# Mutating a minibinder against an acyl-CoA thioesterase

The target is an acyl-CoA thioesterase from Acidobacteriota.

Target sequence: MNFTEDATLFDEWHETTLRVRYSETDRMGVVYHANYLVWFEIGRTEFCRSRGFSYRDMEENSNAFLVVAESYCRYKASAQYDDELIVRTHVTELRRRSVRFGYEIVRAPDGQIIAEGETGHVVTDDQNRVRTLPETYRVLLSAKPLPAASPSPQHRESRAERVPDYKAPG

Starting binder sequence: SGYREAYKQIVIDRIAAALLVIQREKETGRERELHLNLARESEAYASAHFSGEEQAEIARAVRERLPQ

All structures and binding outcomes here are computed predictions rather than measurements.

## Variant 1: Y7I and S47A

Q: Is the predicted effect of the binder mutations Y7I and S47A on affinity enhancing, neutral or detrimental?

A: Enhancing. In helix 1, binder Y7 lies against target P147, S150 and P151, while the smaller I7 keeps only P147. In helix 2, binder A47 grazes target R156, where serine had no lasting partner. Binder I10 gains target L146 and binder L38 gains target A143, although binder Y45 loses a hydrogen bond to the target's A149 backbone and binder S51 leaves target E157. The added nonpolar packing may outweigh these losses. Both mutations enter the working design.

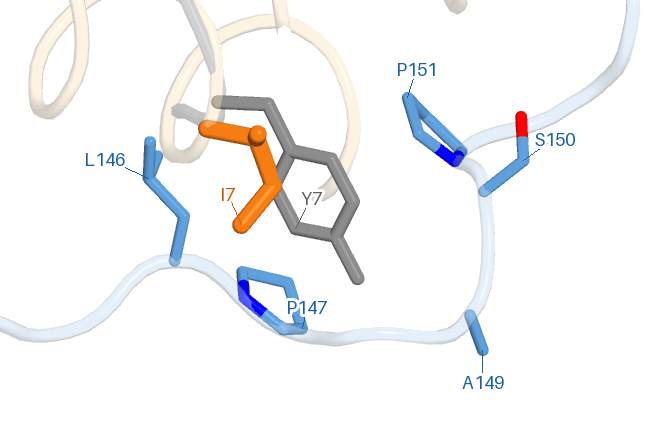
Y7I, with the old side chain in gray, the new one in orange, and target L146, P147, A149, S150 and P151 in blue. Dashes in these pictures mark polar contacts in a single prediction; the text follows the consensus of the predictions, so the two can differ.

## Variant 2: A48E and H49N

Q: Is the A48E/H49N variant expected to bind the target worse?

A: No, about equally. In helix 2, binder position 48 trades a light touch on target R156 for one on A149, and position 49 loses target P151. The binder shifts, bringing its L34 against target Y137, which may compensate. Neither mutation is kept.

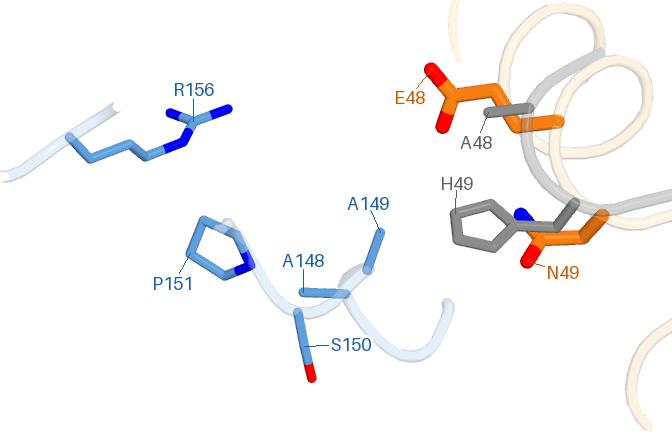
A48E and H49N near target A149, S150, P151 and R156.

## Variant 3: E27L

Q: Does predicted binding rise after E27L?

A: Yes, it rises sharply. Binder loop residue E27 hydrogen-bonds to target T136. Leucine only brushes that threonine, but the binder repositions and its E31 takes over as the hydrogen-bond partner. So little leucine contact hardly explains the size of the gain; removing a charge that is costly to shield from water may contribute. E27L joins the working design.

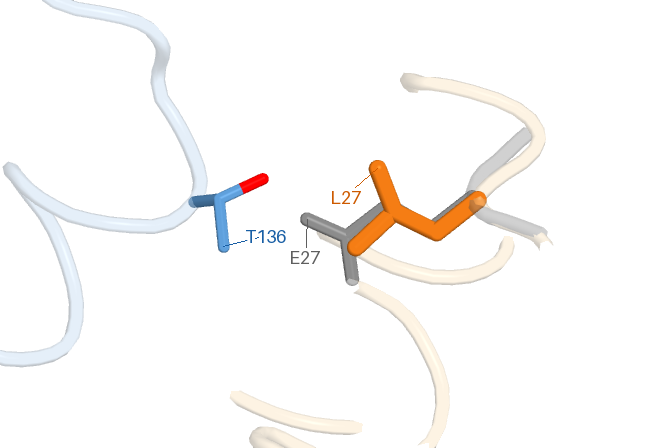
E27L beside target T136.

## Variant 4: R14L and E25K

Q: Is the R14L/E25K variant predicted to be a stronger binder?

A: No, a much weaker one. In the working design, R14 in helix 1 hydrogen-bonds to the backbone of target K144 and rests on L146, while binder loop residue E25 meets target E135. The variant has no reliably modelled placement, so its contacts are unknown. Leucine's side chain cannot donate that hydrogen bond, a plausible cost, but the charge reversal at position 25 could also matter. Both are discarded.

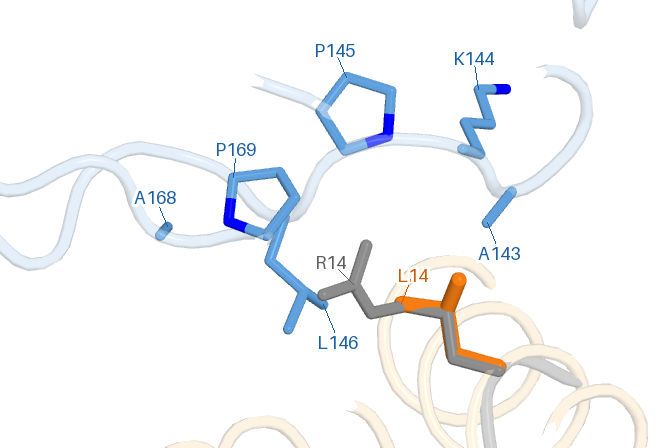
R14L overlaid on the working design's pose, near target A143, K144, P145 and L146.

## Variant 5: R14H and E25Q

Q: Are R14H and E25Q likely to strengthen binding?

A: No, they are predicted to weaken it greatly. The same contacts with target K144, L146 and E135 are at stake, and again the binder cannot be placed with confidence. Glutamine preserves glutamate's shape, which puts more suspicion on position 14: histidine can donate a hydrogen bond but may lack arginine's reach. The working design stands.

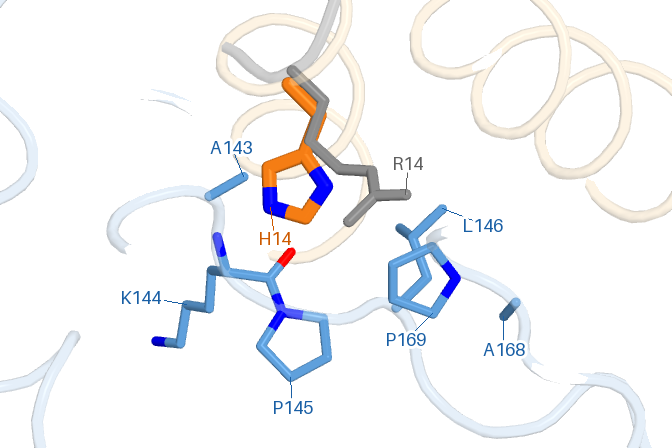
R14H superimposed on the working design's pose, with target A143, K144, P145 and L146.

## Variant 6: H35L and H49V

Q: How would you classify the effect of H35L and H49V on modelled affinity: enhancing, neutral or detrimental?

A: Enhancing. Both sit in helix 2. Binder L35 gives up histidine's hydrogen bond to the target's T136 backbone and its contact with L140, but stays against T136 and V139. Binder V49 touches target A149 more lightly than histidine does.

As the binder resettles, its A17 replaces its V21 on target V139, and its E31 gains target Y137 while losing the hydrogen bond to T136. Leucine may suit this largely nonpolar face of the target helix, though the two mutations are not tested separately. Both are carried forward.

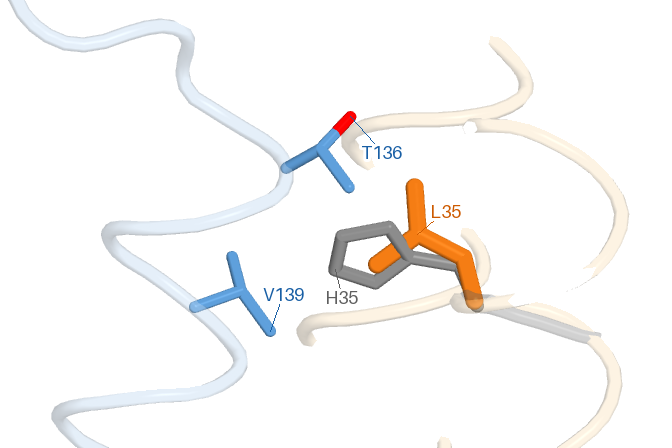
H35L against target T136 and V139, with the previous binder overlaid on the new pose.

## Variant 7: E25K and A48Y

Q: Is the E25K/A48Y variant going to bind the target worse?

A: No, the prediction is about equal. Binder K25 retains only a faint contact with target E135. Binder Y48, unlike alanine, reaches target S150, P151 and H155 and forms a backbone-to-backbone hydrogen bond with S152. Binder Y3 also gains target L9. Tolerance of E25K here points toward R14L as the trouble in variant 4, unless the tyrosine masks a loss. Neither mutation is adopted.

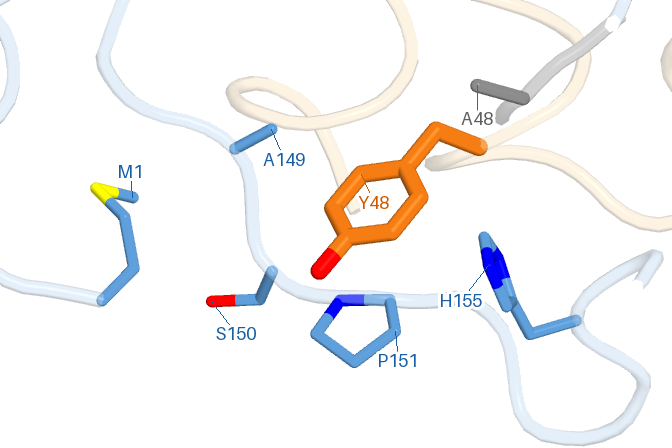
A48Y near target A149, S150, P151 and H155.

## Variant 8: Y3N and R14M

Q: Does computed binding rise after Y3N and R14M?

A: No, it falls. In helix 1, binder position 3 moves from grazing target P147 to resting on L9. Binder M14 keeps target L146 and adds A143 but loses the hydrogen bond to K144, and in the altered pose binder L38 leaves target A143. Nonpolar contact apparently cannot replace arginine's hydrogen bond. That fits every replacement of R14 so far, although each comes with a second mutation. The pair is dropped.

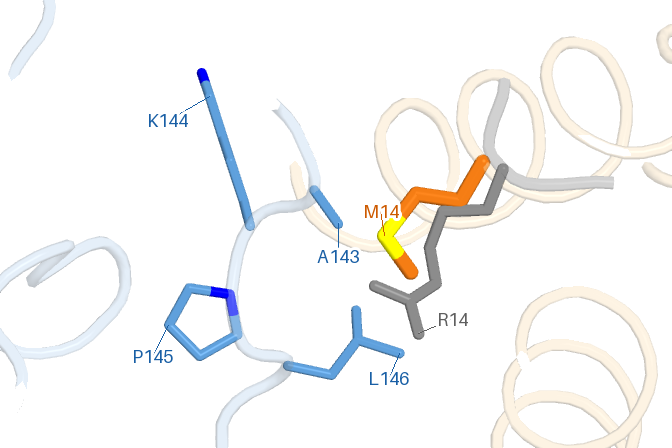
R14M beside target A143, K144, P145 and L146.

## Variant 9: G52N

Q: Is G52N likely to strengthen binding?

A: No, it is predicted to be neutral. Neither glycine nor asparagine at this helix 3 position holds a steady contact with the target. The binder moves, but the added amide seems to find nothing to pair with. The working design keeps G52.

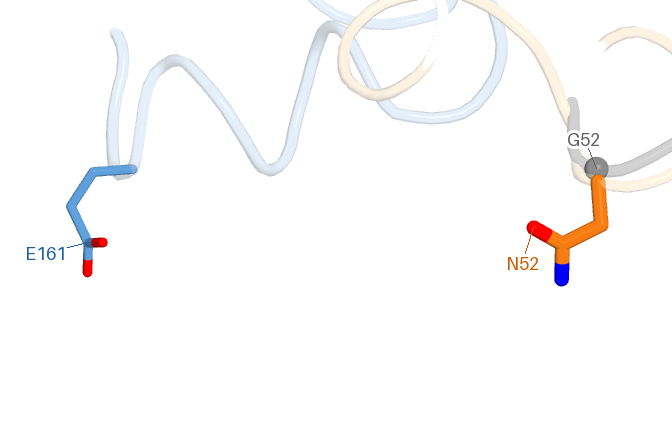
G52N with target E161.

## Variant 10: L66K

Q: Is L66K enhancing, neutral or detrimental for predicted affinity?

A: Neutral. Position 66 lies in the loop at the binder's C-terminal end, and neither side chain engages the target, even though the pose changes. The new charge can probably remain in water at little cost. L66K is not retained.

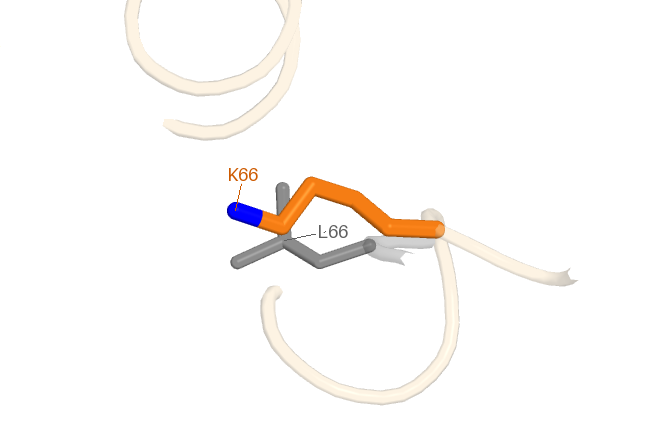
L66K, with the previous binder overlaid on the new pose and no target residue near enough to draw.

## Variant 11: A48I and L66M

Q: Should we expect the A48I/L66M variant to bind worse?

A: No, about equally. Binder I48 reaches target A149, where alanine has no partner, and binder M66 stays out of contact. With a shift in placement, binder A6 meets target F10. These contacts may be too peripheral to matter, and the working design is unchanged.

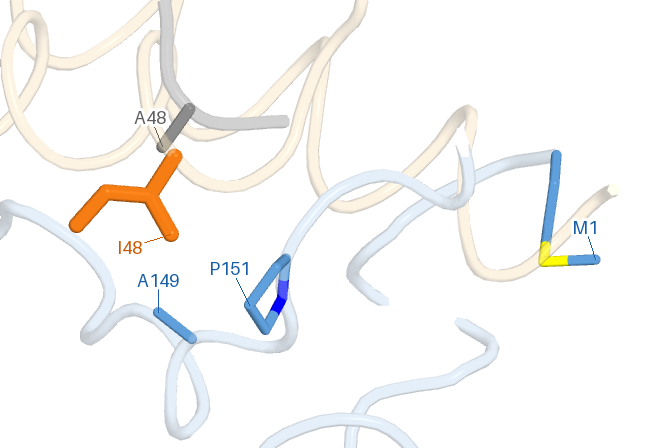
A48I near target M1, A149 and P151.

## Variant 12: I7V

Q: Does modelled binding rise after I7V?

A: No, it stays flat. Valine is one carbon smaller than isoleucine and still rests on target P147, although binder I10 loses target L146. Either branched side chain seems sufficient to cover the proline ring. The working design keeps I7.

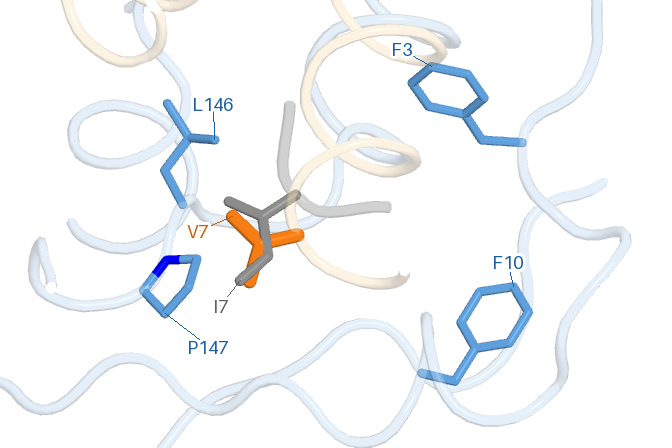
I7V with target F3, F10, L146 and P147.

## Variant 13: E43R and F50L

Q: Is the E43R/F50L variant a stronger binder?

A: No, it is predicted to bind about as well. In helix 2, binder R43 loses glutamate's contact with target Y166, while loop position 50 has no steady partner before or after. The binder shifts: its E41 gains target L146, and its I7, I10 and L38 lose target P147, L146 and A143, respectively. The contacts do not explain why these losses cost so little. Neither mutation is kept.

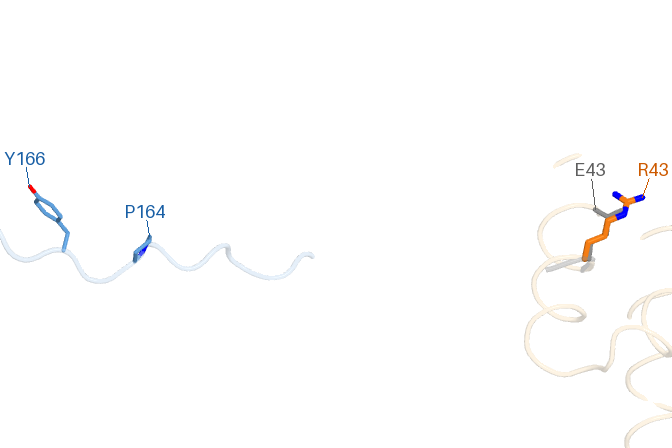
E43R near target P164 and Y166.

## Variant 14: Q23H

Q: Is Q23H likely to strengthen predicted binding?

A: No, it is probably neutral. Neither glutamine nor histidine at this helix 1 position makes lasting contact. In the adjusted pose, binder Y3 and A6 meet target L9 and F10, respectively, with no evident benefit. The binder keeps Q23.

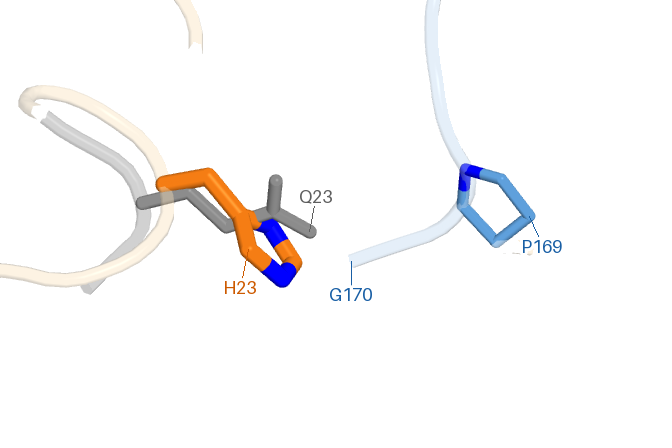
Q23H with target P169 and G170.

## Variant 15: R32Y

Q: Would you class the computed effect of R32Y on affinity as enhancing, neutral or detrimental?

A: Neutral. Binder R32, in helix 2, has no stable partner, whereas tyrosine leans on target A168. The binder also moves so that its A39 meets target Y166. This end of the target may be too mobile to reward extra packing. R32Y is set aside.

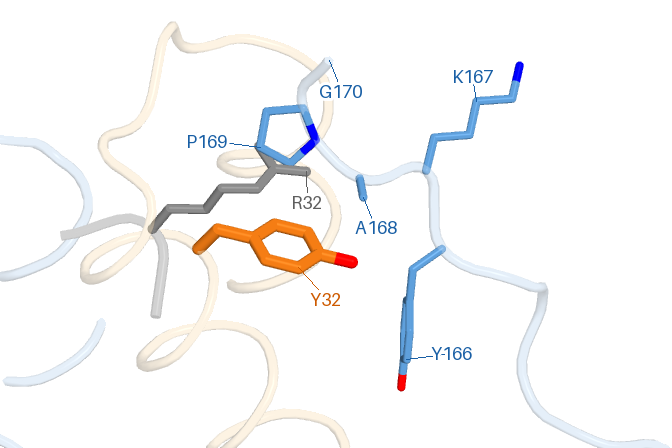
R32Y beside target Y166, K167, A168 and P169.

## Variant 16: L35E and L66Y

Q: Is the L35E/L66Y variant predicted to bind the target worse?

A: Yes, far worse. Binder L35 sits against target T136 and V139, while binder L66 is free of the target. No trustworthy pose emerges for the variant. Since position 66 tolerates lysine and methionine, L35E is the likelier cause: it would press a negative charge against a largely nonpolar surface. Both mutations are rejected.

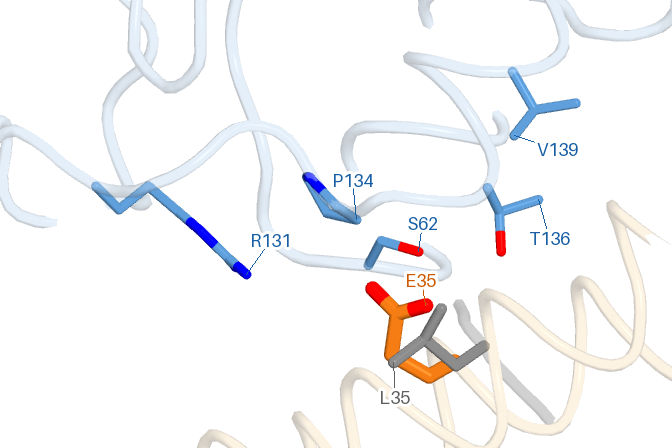
L35E with target S62, P134, T136 and V139.

## Variant 17: I10L and Q68W

Q: Does predicted binding rise after I10L and Q68W?

A: No, it stays level. In helix 1, binder L10 preserves isoleucine's contacts with target K144 and L146 and adds F10. At the binder's tail, W68 reaches target A168, which glutamine does not. Binder Y3 and A6 again pick up target L9 and F10. Extra contact near the target's chain ends seems to add little, and neither mutation is carried forward.

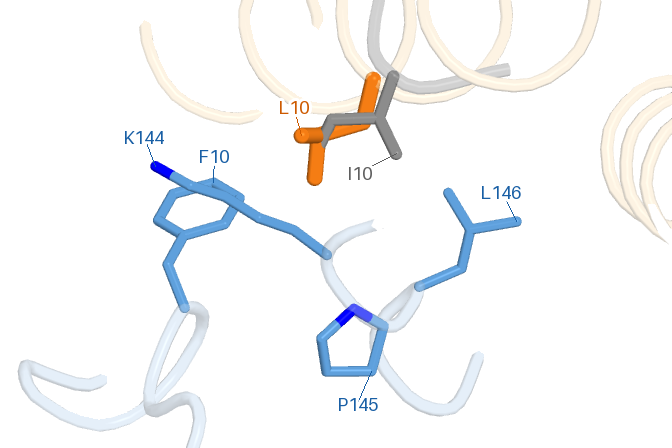
I10L near target F10, K144, P145 and L146.

## Variant 18: A48G and A59E

Q: Is the A48G/A59E variant expected to be a stronger binder?

A: No, it should bind about as well. Binder position 48 has no steady contact as alanine or glycine. In helix 3, binder A59 just skims target Y166, and the glutamate loses even that as the pose changes. Little seems to depend on either alanine, and the working design stays as it is.

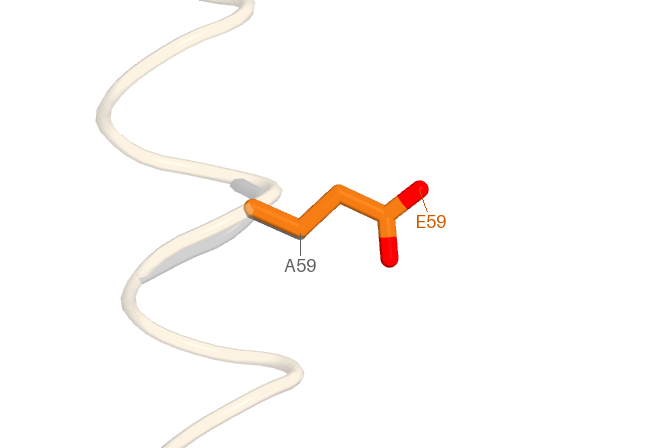
A59E, with the previous binder superimposed on the new pose and no target residue within drawing range.

## The final design

The best design overall is variant 6, which carries Y7I, E27L, H35L, S47A and H49V. It is predicted to bind far better than the start, and its interface is modelled with confidence.

Final sequence: SGYREAIKQIVIDRIAAALLVIQREKLTGRERELLLNLARESEAYAAAVFSGEEQAEIARAVRERLPQ

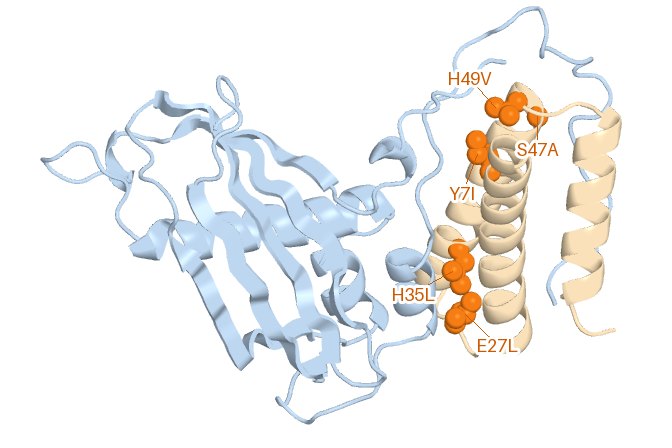
The final complex, with the target in pale blue, the binder in pale orange and the side chains that differ from the start as orange spheres.

## What this target wants from a binder

Along the target's K144 to A149 loop, the predictions favor hydrogen bonds to the backbone, surrounded by nonpolar packing. Binder R14 bonds to target K144 and binder Y45 to target P147, while binder I7, I10 and V11 supply branched side chains around target L146 and P147. Position 14 appears to need a long hydrogen-bond donor, whereas position 7 also accepts valine and position 10 leucine.

At the target's E135 to L140 helix, they favor a mostly nonpolar face built from binder A17, V21, L34, L35 and L38. Leucine in place of glutamate at binder position 27 gives the only large predicted gain traceable to one mutation. Nearby, binder R30 forms a salt bridge with target D57 and binder E31 hydrogen-bonds to target S62, though no variant tests either position. Binder I15, L19, E43 and V62 surround target Y166, with the glutamate apparently dispensable.

The predictions argue against replacing binder R14 or placing a negative charge at binder positions 27 and 35. They show little reward for changing binder positions 23, 32, 48, 52, 59, 66 and 68, even when a larger side chain reaches more of the target.